Editing a minibinder against a MarR-type protein

The target is an HTH marR-type domain-containing protein.

Target sequence: MADINNSAKNSAGQAALSPDGGAEGAPGAAKAPVWDIIELLFFAYRDFVGDPDEVLAKYAFGRAHHRVLHFVNRNPGMKVADLLDILNITKQSLGRVLKQLVDQGFVEQKEGEQDRRQRLLYVTAKGEALSLKLALLQTERIERAFGQLGPGSHDTARRFLTAMIDDDNREGVLRLMARADRVKRG

Starting binder sequence: MTFEEWGRDQYIIYIDADASDEEIQAFIDLVRDAYENGTAAEVAAEMDEDLRYFFLEWIEKLQ

The two are predicted to dock like this:
């Protein structure tokens, strides 16, 4: 089982491609794994999530801080419970990360109007700038990869990644993204 | 704001918004007892990283 959040920095350049699609063997023959895609997802993600690490380290931040900052920046007024659902981490771990972001001036909280236990989350101007800087680092890798591929690669990649999301989760993810695209400021 | 009032707000905001008043008070008492007995380092050593972060911050608040 691959740990997608592992920060290993190795450049492992092996790919094994299997062009044999659909050999009809004896009845009941087992289907061969798609080893190339399985392994490419691991290595591509490993390198992708590492791009922001040096910038984050300046604040003693890790990848959890990046993820929290990203979603709060994209979704002003987000509740803590919403972040827990997206990030699938413990309450205490999210609480520590949030406290560190608040204390260094990247995120702020506002009490809900009718519920004092509800906290609404916003990035500060400093938080917005950091989130954009990190996103642009990751965009450089994505654009470089698309530049090596032909026209239509962005659309094909988007469709492939969407199809990889669990059916039960897909609509919710797409709505979250669409809502974030419509929001200018909270 | 008293330490207890501050601590209840911090617990709800950062540690567990769904916590009972009893759970919150237990953590407040743990911090105060460790501070008063001079055992904060020993108590913190037994905590996971996330909870230890808050525990040590709260100890510092009492100083």
């Amino acid at each position: 089982m691959a740990d997608i959040n592992n920060s290993a920095k190795n450049s492992a350049g092996q790919a094994a491609l299997s062009p044999d699609g659909g050999a009809e063997g004896a009845p009941g023959a087992a289907k061969a794994p798609v080893w190339d895609i399985i392994e490419l997802l691991f290595f591509a993600y490993r390198d992708f999530v590492g791009d922001p690490d040096e910038v984050l380290a300046k604040y003693a931040f890790g990848r959890a801080h990046h993820r929290v900052l990203h979603f709060v920046n994209r979704n002003p007024g987000m509740k803590v419970a919403d972040l827990l659902d997206i990030l699938n981490i413990t309450k205490q771990s999210l609480g520590r990360v949030l406290k560190q972001l608040v204390d260094q001036g990247f995120v702020e909280q506002k009490e809900g109007e009718q519920d004092r236990r509800q906290r609404l989350l916003y990035v500060t101007a400093k938080g917005e700038a950091l989130s954009l800087k990190l996103a642009l680092l990751q965009t450089e890798r994505i654009e470089r990869a698309f530049g090596q591929l032909g026209p239509g690669s962005h659309d094909t990649a988007r469709r492939f990644l969407t199809a990889m999301i669990d059916d039960d989760n897909r609509e919710g993810v797409l709505r979250l993204m669409a809502r974030a695209d419509r929001v200018k400021r909270g | 704001m008293t330490f207890e009032e501050w601590g209840r707000d911090q617990y709800i905001i950062y540690i567990d918004a769904d916590a009972s008043d009893e759970e919150i008070q237990a953590f407040i008492d743990l911090v105060r007892d460790a501070y008063e007995n001079g055992t904060a380092a020993e108590v913190a050593a037994e905590m996971d990283e996330d909870l230890r972060y808050f525990f040590l911050e709260w100890i510092e608040k009492l100083q």

Every structure and every effect on binding described here is computed rather than measured.

The first trial changes the binder's Ala19 to Met and Tyr53 to Phe. Ala19, in a loop, forms a backbone hydrogen bond with the target's Arg117, while Tyr53, in helix 4, rests against the target's Arg96 and Gln100. Is this variant predicted to retain less affinity than the starting design?

Yes, it retains less, so the starting design remains the current lead. The variant has no dependable bound structure, and either edit could be responsible.

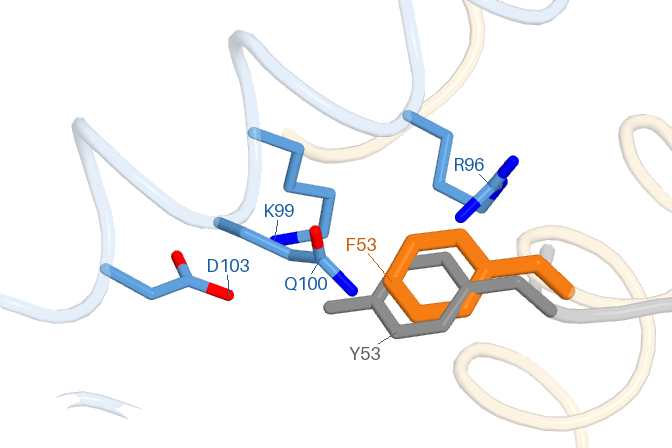
Tyr53 to Phe, with the old side chain in gray, the new one in orange, and target residues Arg96, Lys99, Gln100 and Asp103 in blue. Dashes in these pictures mark polar contacts in a single prediction; the description keeps to bonds found in a majority of the models.

The binder's Asp50, in helix 4, touches the target's Gln92 and Ser93 and forms a salt bridge with its Arg96. What does Asp50 to His do to predicted affinity?

It reduces it sharply, and the edit is dropped. The binder's placement becomes uncertain. Histidine is bulkier and mostly neutral, so it probably cannot replace a carboxylate paired with arginine.

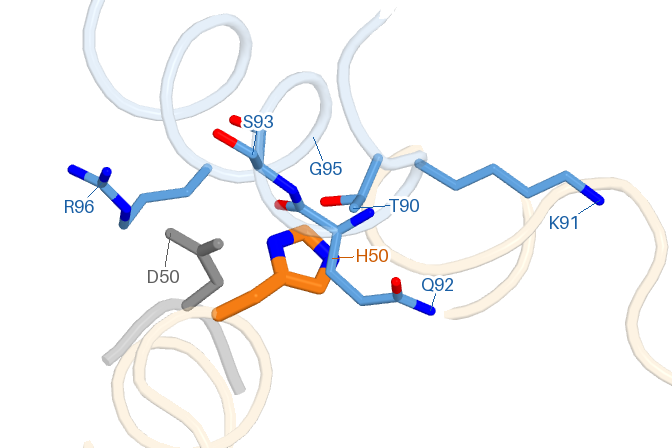
Asp50 to His, shown with the target's Gln92, Ser93 and Arg96.

In binder helix 1, Ile13 lies against the target's Arg119. Its neighbour Tyr14 contacts the target's Gly95, Leu98 and Lys99 and hydrogen-bonds to Gln109. Does modelled binding get worse or better with Ile13 to Leu and Tyr14 to Arg together?

Much worse, most likely, and neither edit is kept. The new contacts cannot be read reliably. Trading an aromatic ring for a positive charge near the target's Lys99 is a plausible cause, though the leucine may also contribute.

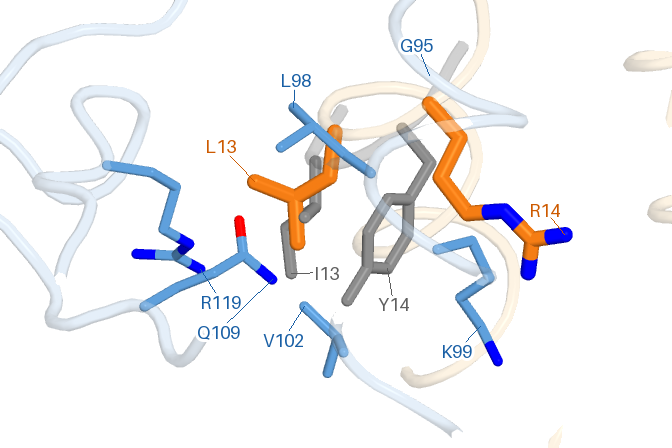
Ile13 to Leu and Tyr14 to Arg, with target residues including Leu98, Lys99, Gln109 and Arg119.

The binder's loop residue Asp16 sits against the target's Lys91 in a salt bridge. Does the Asp16 to Pro variant retain less predicted affinity than the current lead?

Yes, far less, so Asp16 stays. No clear binding arrangement emerges. Proline removes the negative charge and restricts the backbone, and either change could unsettle this loop.

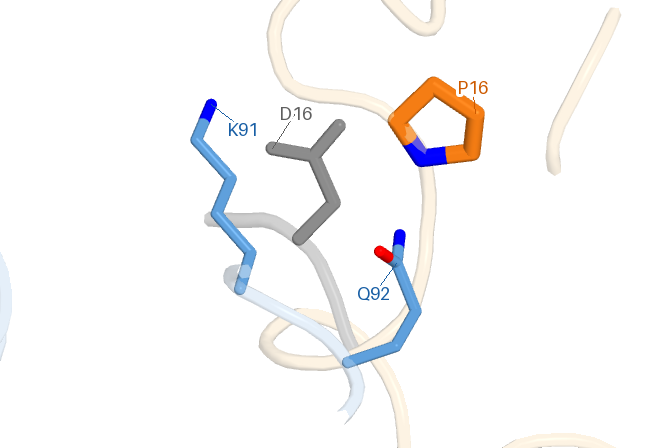
Asp16 to Pro, beside the target's Lys91 and Gln92.

Back at the binder's Asp50, which meets the target's Gln92, Ser93 and Arg96, what is Asp50 to Met expected to do to affinity?

It greatly reduces it, and the lead is unchanged. The modelled complex is unreliable. Methionine, like histidine, lacks a negative charge, which suggests that this polar patch prefers a partner that can pair with arginine.

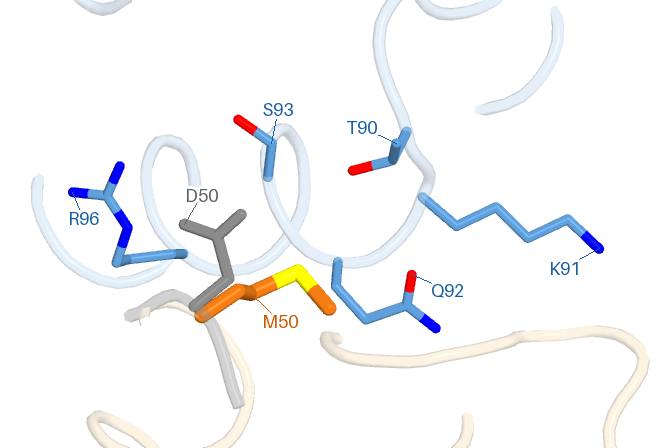
Asp50 to Met, among target residues including Gln92, Ser93 and Arg96.

The binder's Ala19 reaches the target's Arg117 through a backbone hydrogen bond. Does predicted binding get worse or better with Ala19 to Asp?

Most likely neither, and the edit is not carried forward. Asp19 keeps the same bond, and the binder's Ile13 picks up a contact with the target's Gln109. A backbone bond needs no particular side chain, which may explain the tolerance.

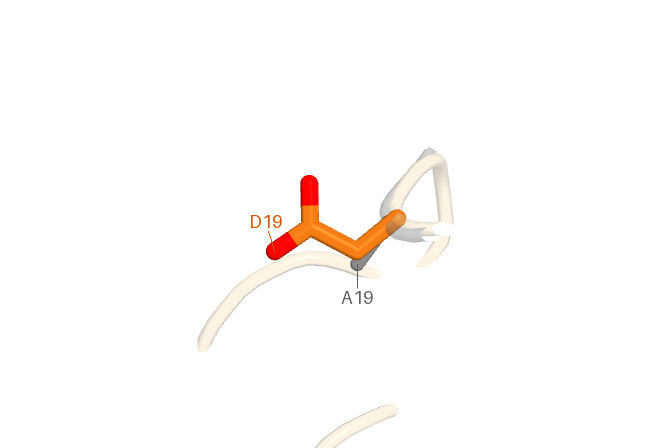
Ala19 to Asp, with no target residue near enough to be drawn.

The binder's Tyr14 covers the target's Gly95, Leu98 and Lys99 and shares a hydrogen bond with its Gln109. Does Tyr14 to Trp leave less computed affinity than the current lead has?

No, the variant holds more and becomes the current lead. Trp14 keeps the target's Leu98, Lys99 and Gln109 and reaches Val102, while giving up Gly95 and the hydrogen bond. The larger ring probably covers the hydrophobic leucine and valine better.

Shifts elsewhere may matter too. The binder's Glu49 gains a salt bridge with the target's Arg96, Asp50 gains a hydrogen bond to the target's Ser93, and Ala19 loses its bond to the target's Arg117.

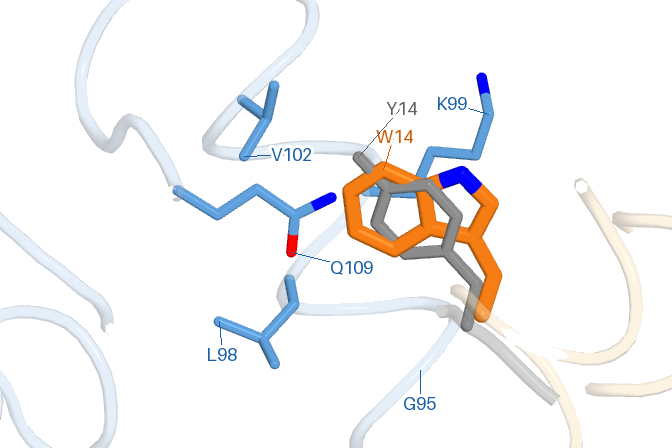
Tyr14 to Trp, with the target's Gly95, Leu98, Lys99, Val102 and Gln109.

The binder's loop residue Asp48 has no lasting contact with the target, whereas Asp50 engages the target's Gln92, Ser93 and Arg96. What do Asp48 to Ala and Asp50 to Gln together do to predicted affinity?

They reduce it steeply, and both are discarded. The variant cannot be placed with confidence. Glutamine can hydrogen-bond but cannot form a salt bridge, so the result fits a need for charge at position 50, although the loss of Asp48 could share the blame.

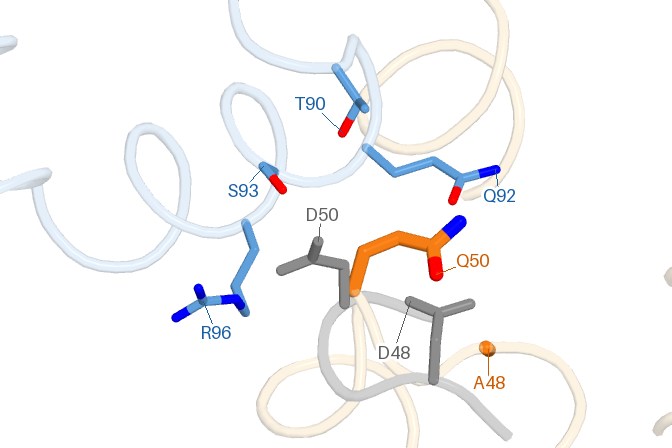
Asp48 to Ala and Asp50 to Gln, with the target's Thr90, Gln92, Ser93 and Arg96.

The binder's Tyr53 leans on the target's Arg96 and Gln100. Is binding expected to get worse or better with Tyr53 to Glu?

Far worse, most likely, so tyrosine stays. There is no trustworthy picture of the new contacts. An acid might seem suited to a nearby arginine, but the broad surface of tyrosine, perhaps with its hydroxyl, appears to matter more here.

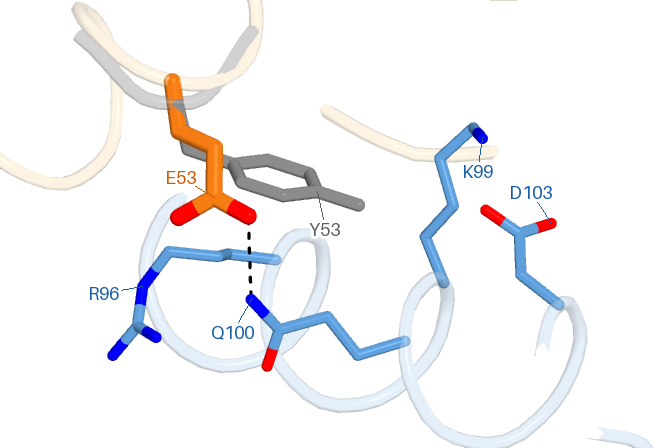
Tyr53 to Glu, near the target's Arg96, Lys99, Gln100 and Asp103.

Leu51, in binder helix 4, touches the target's Gln92. Does the Leu51 to Met variant retain less predicted affinity than the current lead?

No, it holds more, and Met51 joins Trp14 in the lead. Methionine touches the same glutamine, so the contacts do not explain the gain. Its flexible, unbranched chain may simply fit more comfortably.

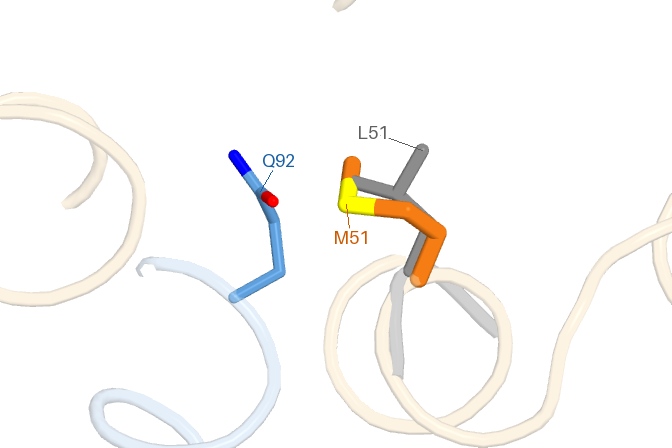
Leu51 to Met, next to the target's Gln92.

Ile15, in binder helix 1, only grazes the target's Lys91 and Gln92. What does Ile15 to Ser do to modelled affinity?

It reduces it heavily, and the edit is set aside. The binder has no well-defined position on the target. Such light contacts hardly account for the loss, so isoleucine may support the binder's own fold in a way that small, polar serine cannot.

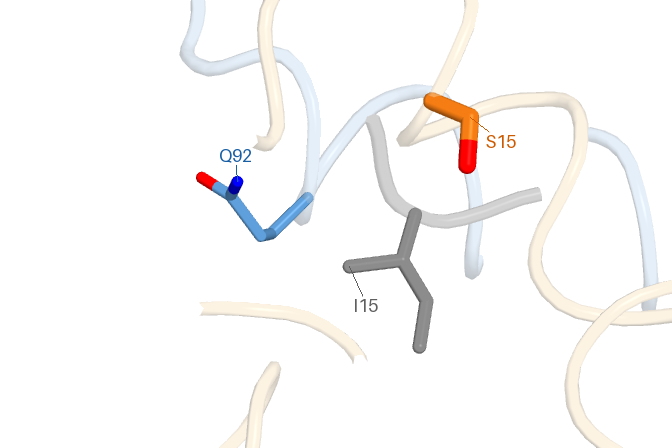
Ile15 to Ser, shown with the target's Gln92.

The binder's Trp14 lies across the target's Leu98, Lys99, Val102 and Gln109. Does computed binding get worse or better with Trp14 to Gln?

Much worse, most likely, and tryptophan is retained. The bound arrangement is uncertain. Taken with the earlier arginine variant, this suggests that the patch needs an aromatic face and is poorly served by a flexible polar chain.

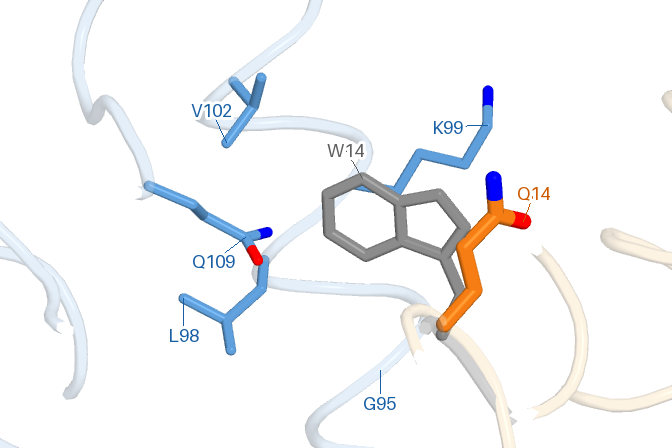
Trp14 to Gln, with target residues including Leu98, Lys99, Val102 and Gln109.

Phe54, in binder helix 4, presses against the target's Gly95 and Arg96. Is the Phe54 to Thr variant predicted to retain less affinity than the current lead?

Yes, far less, so Phe54 remains. No convincing complex is found. Glycine leaves room on the target's helix that a ring can fill, and threonine is probably too short to reach it.

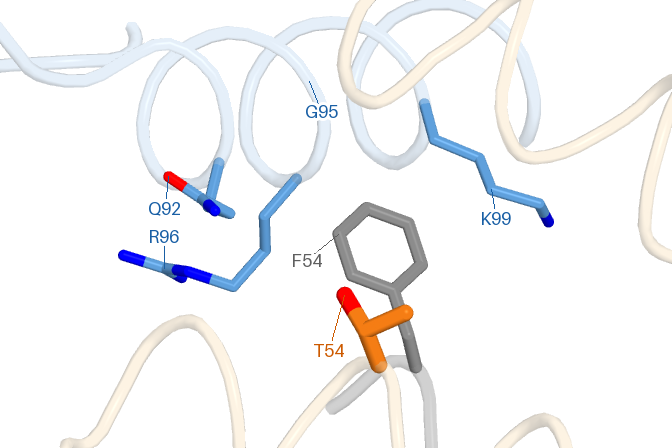
Phe54 to Thr, with the target's Gln92, Gly95, Arg96 and Lys99.

Glu57, in binder helix 4, forms a salt bridge with the target's Lys99 but also sits near its negatively charged Asp103. What does Glu57 to Phe do to predicted affinity?

It reduces it severely, and the edit is dropped. The new contacts are unclear. Phenylalanine removes both an attraction and a repulsion, so the cause is hard to assign, but a wholly nonpolar ring may sit poorly beside these charged residues.

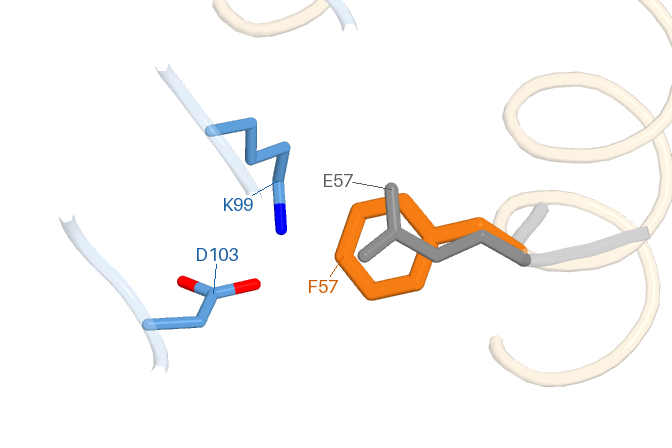
Glu57 to Phe, beside the target's Lys99 and Asp103.

The binder's loop residue Ala17 makes no consistent target contact in the current lead, while Glu57 still pairs with the target's Lys99 near Asp103. Does predicted binding get worse or better with Ala17 to Pro and Glu57 to Tyr?

Better, most likely, and both edits enter the lead. Pro17 makes a backbone hydrogen bond to the target's Arg117. Tyr57 rests on the target's Lys99 without the salt bridge, and the binder's Tyr53 now touches and hydrogen-bonds to that lysine.

Proline may steady the loop, and tyrosine's hydroxyl may suit the charged surroundings better than phenylalanine does. Neither edit is tested alone, so neither can take the credit.

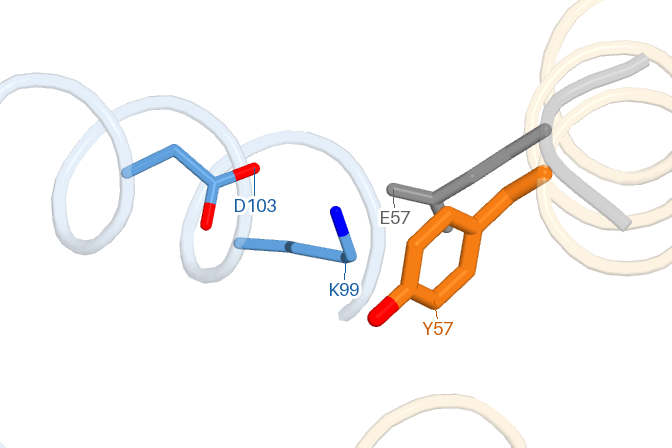
Glu57 to Tyr, beside the target's Lys99 and Asp103.

The best design overall carries Tyr14 to Trp, Ala17 to Pro, Leu51 to Met and Glu57 to Tyr. It is predicted to bind far better than the starting design, with a confidently modelled interface.

Final binder sequence: MTFEEWGRDQYIIWIDPDASDEEIQAFIDLVRDAYENGTAAEVAAEMDEDMRYFFLYWIEKLQ

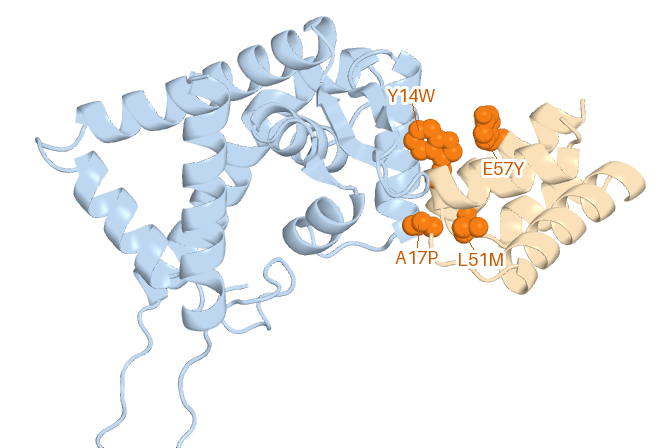
The whole final complex, with the target in pale blue, the binder in pale orange and the side chains that differ from the start as orange spheres.

What, then, does this target want from a binder? The predictions favor aromatic rings along the target helix that runs through Gly95 and Val102. On the binder, that means tryptophan at 14 for the hydrophobic patch, tyrosine at 53 and phenylalanine at 54. They also favor keeping acids opposite the target's basic residues, chiefly Asp16 facing Lys91 and Asp50 facing Arg96. The binder's Asp18 and Glu49 add salt bridges, and its Ile12 and Ile13 touch the target's Arg117 and Arg119, though none of these is tested alone.

Around that core, the predictions favor a binder with methionine at 51, isoleucine at 15, and proline at 17 together with tyrosine at 57, while position 19 accepts alanine or aspartate. They argue against uncharged replacements for Asp50, proline at 16, serine at 15, phenylalanine alone at 57, and nonaromatic polar or charged side chains in place of the rings at 14, 53 and 54.